# Side-chain changes in a nanobody against 2-C-methyl-D-erythritol 2,4-cyclodiphosphate synthase

The surface covered by this nanobody consisted of helices and adjoining loops on 2-C-methyl-D-erythritol 2,4-cyclodiphosphate synthase from *Saccharophagus degradans*. It presented several lysines, a histidine and an aspartate, along with a tyrosine and a methionine. All structures and binding effects described here were computed rather than measured.

Target sequence: MRIGQGVDVHAFGDGDKIVIGGVVIPYERGLVAHSDGDVLLHALCDALLGAAALGDIGKHFPDTDSAYKNACSRTLLRMVYSKLKAKGYSLVNADMTIVAQAPKMAPHISDMRAKIAEDLDTHIDNINVKATTTEQLGFNGRKEGITALATVLIK

Starting nanobody: EVQLVESGGGLVQPGRSLTLSCAASGFTIINEEMGWYRQAPGKQRELVAAIVQDVTLYADSVKGRFTISRDNAKNSIYLQMNSLRPEDTALYYCAALEDTEDEEDYWGQGTQVTVSS

Here is the predicted structure of the unmutated complex.
């Protein structure tokens, strides 16, 4: 069995929605990104690649190619998992944390878990997502951006 | 010896279709990321489409018009190119992309696609 972890941060910018864990959440701002800006799925990709010792998302999907730069994060997640399966790995479980002062994540967590479980071809009970604030401290607390952490176990 | 051999290029009128083929030998494509790239004169080579297992990805400029596919029995990938435009004119390359830095990517020789009236 092998562990992997990923951390990603995206700043807030202009927009009227964010995408987190594959779920569109209306909000007064968006995340600064070339694609859907899904900080949670990017962290999850890094965790999966790390568990397989395959580097990080930037190695596999470089921003210098506009096709990867503009790609849907759920497609990139499925491509990452296909690379793992091709090497004989499978997911055991994943535990994820969203660090954000706003918007509220709780109403959307079940949908995030369902979408991730679908993309990783696993039972929803193997996918955990939780959210926390930083008590108004630091850049997350000042609503400057969102941090996501992911930890996976593969076999 | 690893080889990738593209075929199916040619001169076509705008709005028409072409199918590109890439036959692989010396390795099995089933576990590889395979892709189609293109390079127009004076431009950088760009990714057009990629496939890993059954998961596909497309450049925005070709999405909805081009389809990448794989035939494991023939050890080949294909690019179905519909509604061709003059800006699709390029040398098209088949590639097998390696997952580690200590392994080389493999490239074909390319097949020319020219879309002109």
């Amino acid at each position: 069995m092998r562990i992997g972890q990923g951390v990603d941060v995206h700043a807030f910018g202009d927009g009227d929605k964010i995408v987190i864990g594959g779920v569109v959440i209306p909000y007064e701002r968006g995340l600064v990104a070339h694609s859907d800006g899904d900080v949670l799925l990017h962290a999850l990709c890094d965790a999966l690649l790390g568990a397989a010792a395959l580097g990080d998302i930037g190695k596999h999907f470089p921003d210098t190619d506009s096709a990867y730069k503009n790609a849907c994060s759920r497609t990139l997640l499925r491509m990452v998992y296909s690379k793992l399966k091709a090497k004989g790995y499978s997911l055991v479980n994943a535990d994820m944390t969203i660090v954000a002062q706003a918007p509220k994540m709780a109403p959307h967590i079940s949908d995030m878990r369902a979408k991730i479980a679908e993309d990783l071809d696993t039972h929803i009970d193997n996918i955990n997502v939780k959210a926390t604030t930083t008590e108004q401290l630091g850049f997350n607390g000042r609503k400057e951006g969102i941090t996501a952490l992911a930890t996976v176990l593969i076999k | 010896e690893v080889q990738l051999v593209e075929s199916g290029g040619g001169l076509v009128q705008p709005g028409r279709s072409l199918t590109l083929s890439c036959a692989a030998s010396g390795f099995t494509i089933i576990n590889e990321e395979m892709g189609w790239y293109r390079q127009a004169p004076g431009k950088q080579r760009e990714l057009v489409a990629a496939i890993v297992q059954d998961v596909t990805l497309y450049a925005d400029s070709v999405k909805g018009r081009f389809t990448i596919s794989r035939d494991n029995a023939k050890n080949s990938i294909y690019l179905q190119m519909n509604s061709l435009r003059p800006e699709d004119t390029a040398l098209y390359y088949c590639a097998a992309l390696e997952d580690t830095e200590d392994e080389e990517d493999y490239w074909g020789q390319g097949t020319q696609v020219t879309v002109s009236s």

Numbering is sequential along each chain, with no antibody scheme. Each variant was compared with its parent, the best design up to that point.

## Leucine 57 to alanine and threonine 100 to serine

Modeling suggested that, with leucine 57 changed to alanine and threonine 100 to serine, the binder lost much of its affinity. In the parent, Leu57 in CDR2 lay against target Ala67, Tyr68, Ala71, Thr75 and Met79, while Thr100 in CDR3 only grazed target Leu54 and Lys59. Lost hydrophobic packing was a plausible cause, but the variant could not be placed reliably on the target. The parent was kept.

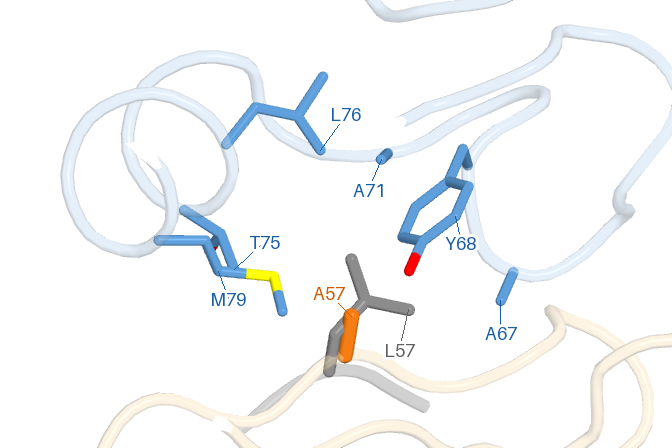
Leucine 57 to alanine near target Tyr68 and Met79, with the old side chain gray, the new one orange and target residues blue. Dashes in these pictures mark polar contacts in a single prediction; the text goes by what most predictions agree on, which may be fewer bonds.

## Glutamate 33 to tyrosine and glutamate 98 to aspartate

The variant carrying glutamate 33 to tyrosine and glutamate 98 to aspartate was predicted to bind less strongly and was dropped. Glu33 in CDR1 had hydrogen-bonded to target Tyr68 and formed a salt bridge with Lys83. Tyrosine instead bonded to target His60 and rested against His60, Phe61 and Lys83, apparently a poor exchange. CDR3 position 98 stayed marginal to the interface.

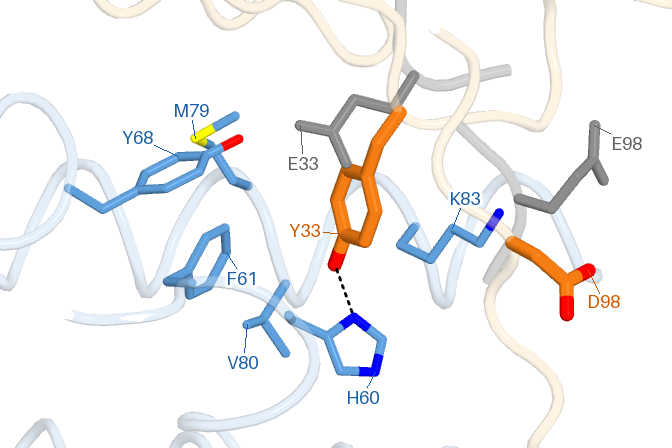
Glutamate 33 to tyrosine and glutamate 98 to aspartate, with target His60, Tyr68 and Lys83.

## Valine 55 to threonine and aspartate 99 to leucine

Compared with the parent, valine 55 to threonine plus aspartate 99 to leucine produced far looser predicted binding, and neither was kept. Val55 in CDR2 had packed against target Arg78 and Met79, and Asp99 in CDR3 had paired with target Lys83 and Lys87. Adding a hydroxyl to a nonpolar contact and removing a complementary charge could both have hurt, though no dependable complex emerged to show how.

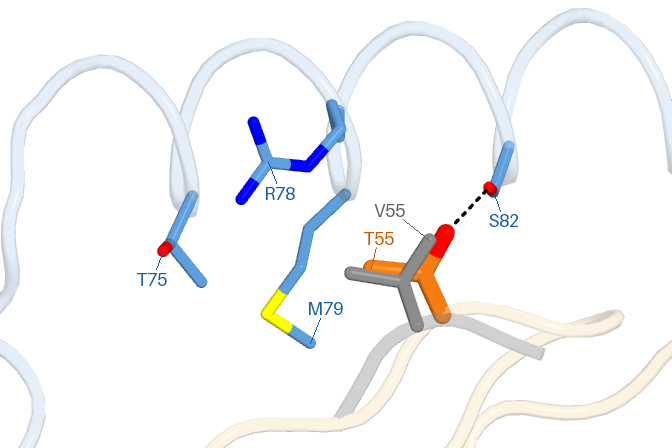
Valine 55 to threonine beside target Arg78 and Met79.

## Glutamine 53 to aspartate and leucine 97 to arginine

Applied to the parent, glutamine 53 to aspartate and leucine 97 to arginine favored binding in the model, and both were carried forward. Leu97 in CDR3 had hardly reached target Tyr68. Arginine hydrogen-bonded to that tyrosine and to the target backbone at Lys59 and His60, which presumably outweighed the nearby positive charge of Lys59. CDR2 position 53 loosened its contact with target Ser82.

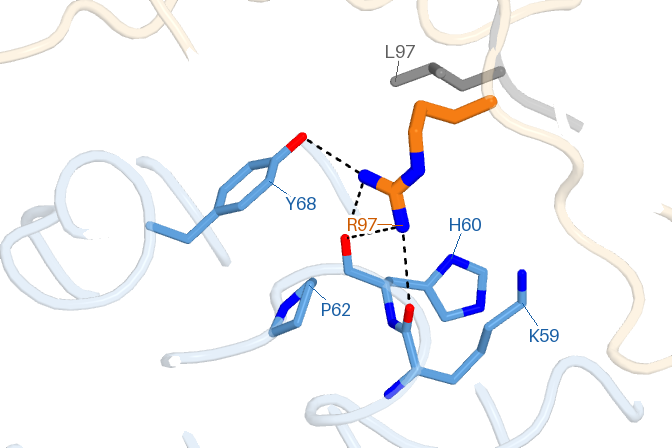
Leucine 97 to arginine among target Lys59, His60, Pro62 and Tyr68.

## Glutamate 33 to glutamine and glutamate 101 to proline

According to the model, glutamate 33 to glutamine with glutamate 101 to proline likely enhanced binding, making this the new parent. Gln33 gave up the salt bridge but hydrogen-bonded to target Tyr68, Lys83 and the His60 backbone. Unlike a carboxylate, an amide can donate hydrogen bonds as well as accept them.

In CDR3, Pro101 settled against target Leu54, whereas glutamate had only brushed Lys59. Binder Tyr37 also gained a hydrogen bond to target Asp65. Either mutation could have driven the improvement.

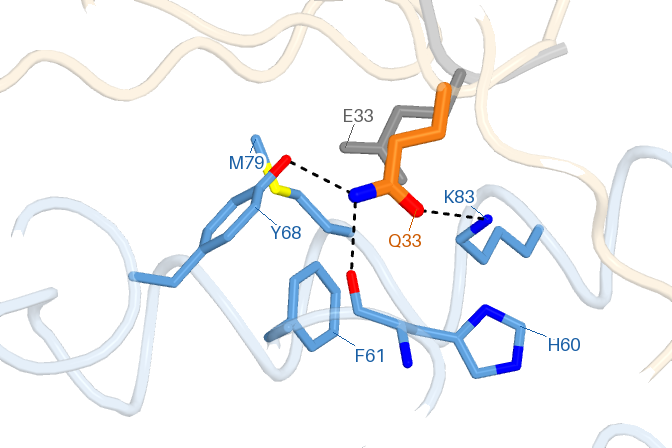
Glutamate 33 to glutamine among target His60, Tyr68 and Lys83.

## Asparagine 31 to phenylalanine and aspartate 99 to leucine

Asparagine 31 was changed to phenylalanine and aspartate 99 to leucine. Predicted binding was impaired, so the parent stayed. Phe31 in CDR1 touched target Ala86, as asparagine had. Leu99 still lay against target Lys83 and Lys87 but could not form salt bridges, and binder Arg97 lost its hold on target His60. The missing charge was a reasonable suspect, since both variants with Leu99 had suffered.

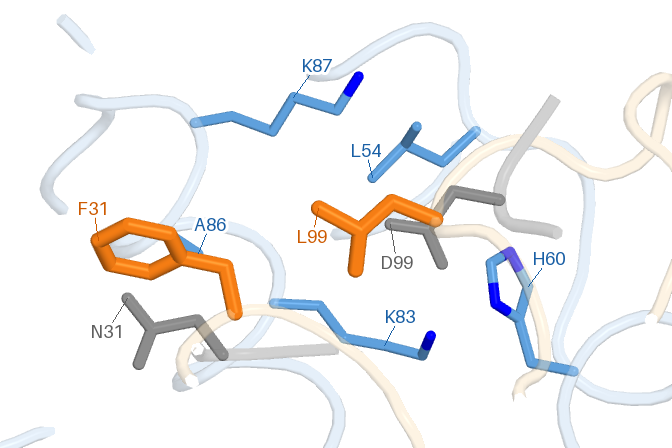
Aspartate 99 to leucine and asparagine 31 to phenylalanine, with target Lys83, Ala86 and Lys87.

## Leucine 57 to valine and glutamate 98 to glycine

Modeling suggested that the binder roughly retained its affinity after leucine 57 to valine and glutamate 98 to glycine, and the parent was kept. Val57 covered a smaller patch, target Tyr68 and Met79. Binder position 98 bonded to target Lys59 through its own backbone, which probably explained why glycine could serve.

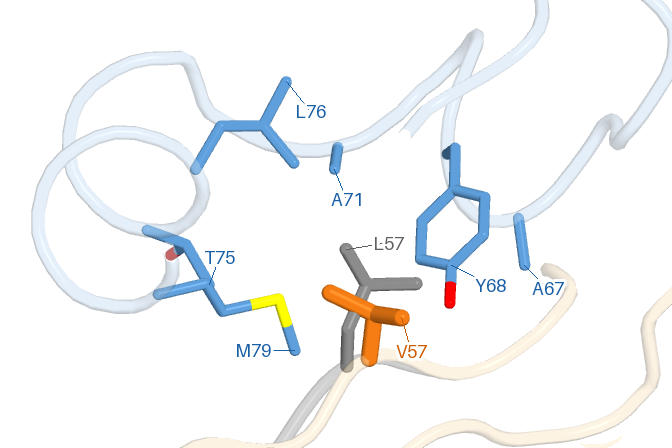
Leucine 57 to valine beside target Ala67, Tyr68 and Met79.

## Glutamine 33 to tryptophan and aspartate 53 to leucine

The variant with glutamine 33 to tryptophan and aspartate 53 to leucine was expected to bind far less strongly and was discarded. Trp33 pressed against target His60, Phe61, Met79 and Lys83 but made none of glutamine's hydrogen bonds, and binder Tyr37 lost its bond to target Asp65. Leu53 met target Ser82 and Ala86. The added nonpolar contact apparently could not replace the polar network.

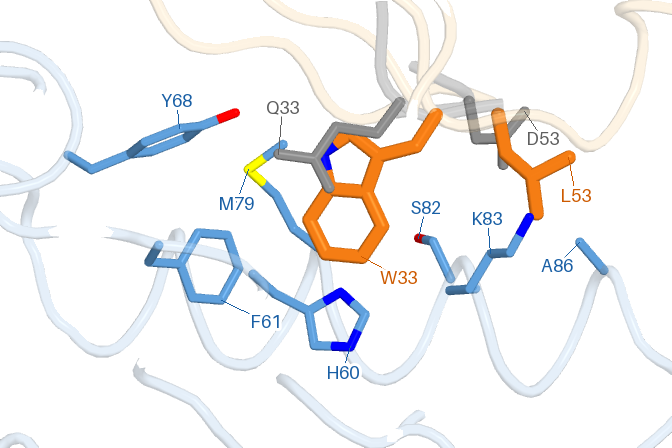
Glutamine 33 to tryptophan and aspartate 53 to leucine, with target His60, Tyr68, Ser82 and Lys83.

## Asparagine 31 to glycine and leucine 57 to valine

Relative to the parent, asparagine 31 to glycine with leucine 57 to valine produced slightly tighter computed binding, and both were carried forward. Gly31 only skimmed target Lys83 and Ala86, where asparagine had rested on Ala86. Val57 again traded leucine's broader footprint for target Tyr68 and Met79. The contacts did not explain the small gain.

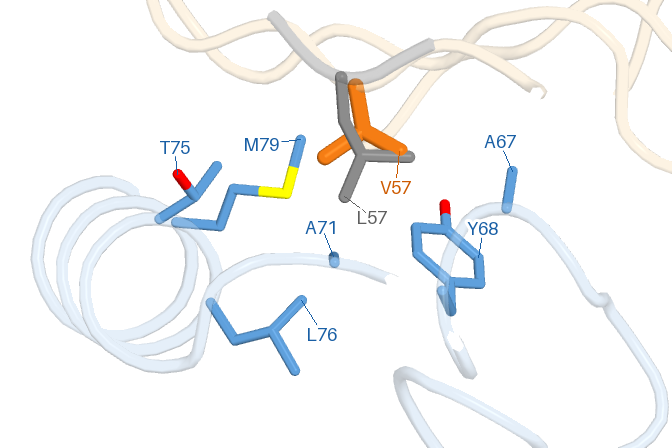
Leucine 57 to valine near target Tyr68, Thr75 and Met79.

## Arginine 97 to glycine and proline 101 to isoleucine

Introducing arginine 97 to glycine and proline 101 to isoleucine strongly disfavored modeled binding, and neither was kept. In this parent, Arg97 bonded to the backbone of target His60, leaned on His60 and Pro62, and formed a salt bridge with Asp65. Pro101 covered target Leu54. Neither replacement held a consistent contact, suggesting that CDR3 had lost its anchoring at both positions.

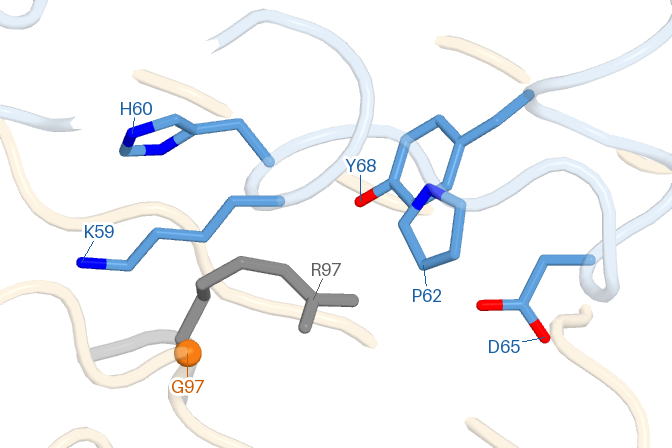
Arginine 97 to glycine near target His60, Pro62 and Asp65.

## Valine 52 to tryptophan and valine 57 to alanine

By the model's account, valine 52 to tryptophan with valine 57 to alanine likely diminished binding greatly, so the parent stood. Val52 in CDR2 had touched target Met79, and tryptophan extended to Val80, Ser82 and Lys83. Ala57 kept target Tyr68 but lost Met79, while binder Val55 came away from target Arg78. The bulky indole may have shifted the way CDR2 sat on the helix.

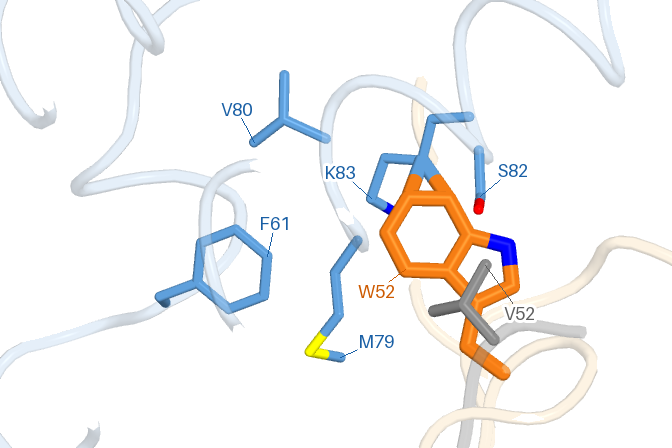
Valine 52 to tryptophan beside target Met79, Val80, Ser82 and Lys83.

## Valine 57 to alanine and glutamate 98 to glycine

Valine 57 was changed to alanine and glutamate 98 to glycine. Essentially no net effect on binding was predicted, and the parent remained. Ala57 gave up valine's packing against target Tyr68 and Met79, while Gly98 kept the backbone bond to target Lys59. New hydrogen bonds from binder Leu47 to target Ser66 and Ala67 may have compensated. This tolerance cautioned against blaming Ala57 alone for the earlier large losses.

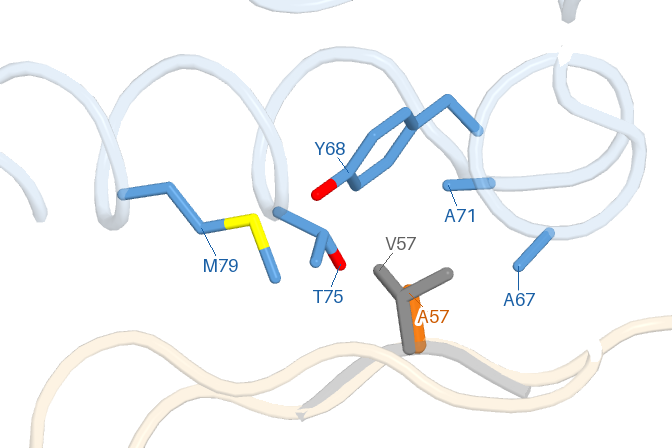
Valine 57 to alanine near target Ala67, Tyr68 and Met79.

## Glutamine 33 to histidine and alanine 59 to threonine

Modeling indicated that the binder lost affinity with glutamine 33 to histidine and alanine 59 to threonine, so both were dropped. His33 preserved hydrogen bonds to target Tyr68 and Lys83 but missed the His60 backbone, and binder Arg97 lost its salt bridge to target Asp65. Thr59 in CDR2 added a bond to target Ser66 and closer contact with Ala67, seemingly too little to compensate.

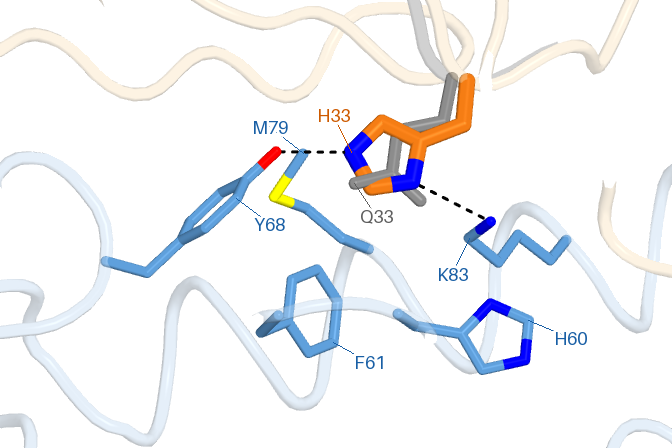
Glutamine 33 to histidine among target His60, Phe61, Tyr68 and Lys83.

## Aspartate 53 to glycine and arginine 97 to lysine

The variant with aspartate 53 to glycine and arginine 97 to lysine was predicted to bind about as strongly as the parent, which was retained. Lys97 lacked arginine's salt bridge to target Asp65, but stayed against His60 and bonded to the backbone of Lys59 instead. A long hydrogen-bond donor thus seemed sufficient. Binder position 53 remained at the fringe of target Ser82.

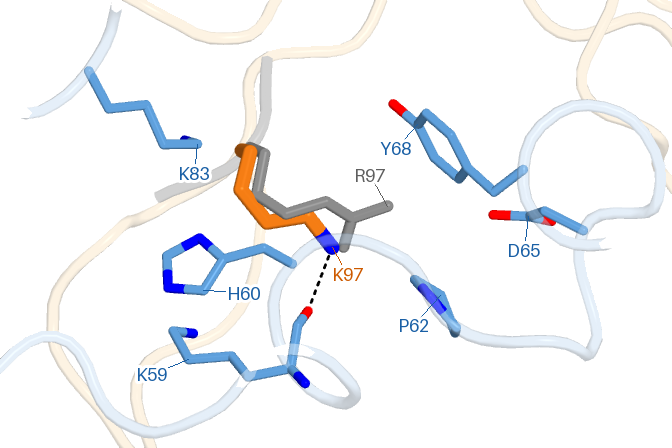
Arginine 97 to lysine near target Lys59, His60 and Asp65.

## The resulting design

The best design overall combined asparagine 31 to glycine, glutamate 33 to glutamine, glutamine 53 to aspartate, leucine 57 to valine, leucine 97 to arginine and glutamate 101 to proline. Its interface was modeled with confidence, and its predicted binding was far better than that of the start.

Final nanobody: EVQLVESGGGLVQPGRSLTLSCAASGFTIIGEQMGWYRQAPGKQRELVAAIVDDVTVYADSVKGRFTISRDNAKNSIYLQMNSLRPEDTALYYCAAREDTPDEEDYWGQGTQVTVSS

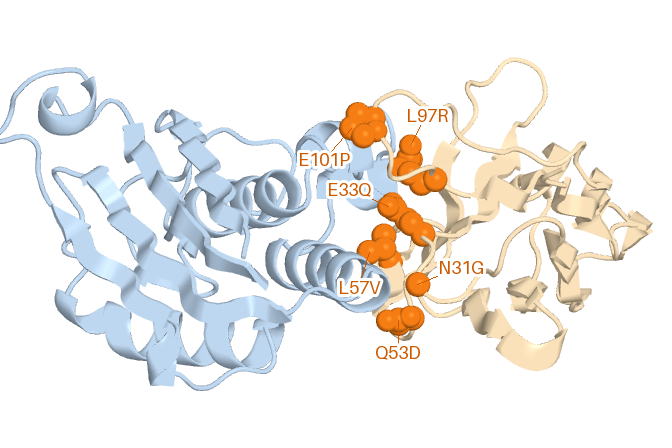
The final complex, with the target pale blue, the binder pale orange and side chains that differ from the start as orange spheres.

## What this target wants from a binder

Because mutations came in pairs, these preferences are inferences. The predictions favored a polar core on the binder: glutamine at 33 to link target Tyr68, Lys83 and the His60 backbone; arginine or lysine at 97 to reach the target backbone around Lys59 and His60; and aspartate at 99 to pair with target Lys83 and Lys87.

Around that core, they favored compact nonpolar side chains, with binder valines 52, 55 and 57 around target Met79 and binder Pro101 on target Leu54. Framework Tyr37 and Leu47 covered target Asp65, with Leu47 extending to Ala67 and Tyr68. Binder positions 31, 53 and 98 tolerated glycine.

The predictions argued against aromatic rings at binder position 33, tryptophan at 52, glycine at 97 and leucine at 99. On this surface, well-placed hydrogen bonds and complementary charges appeared to count for more than added bulk.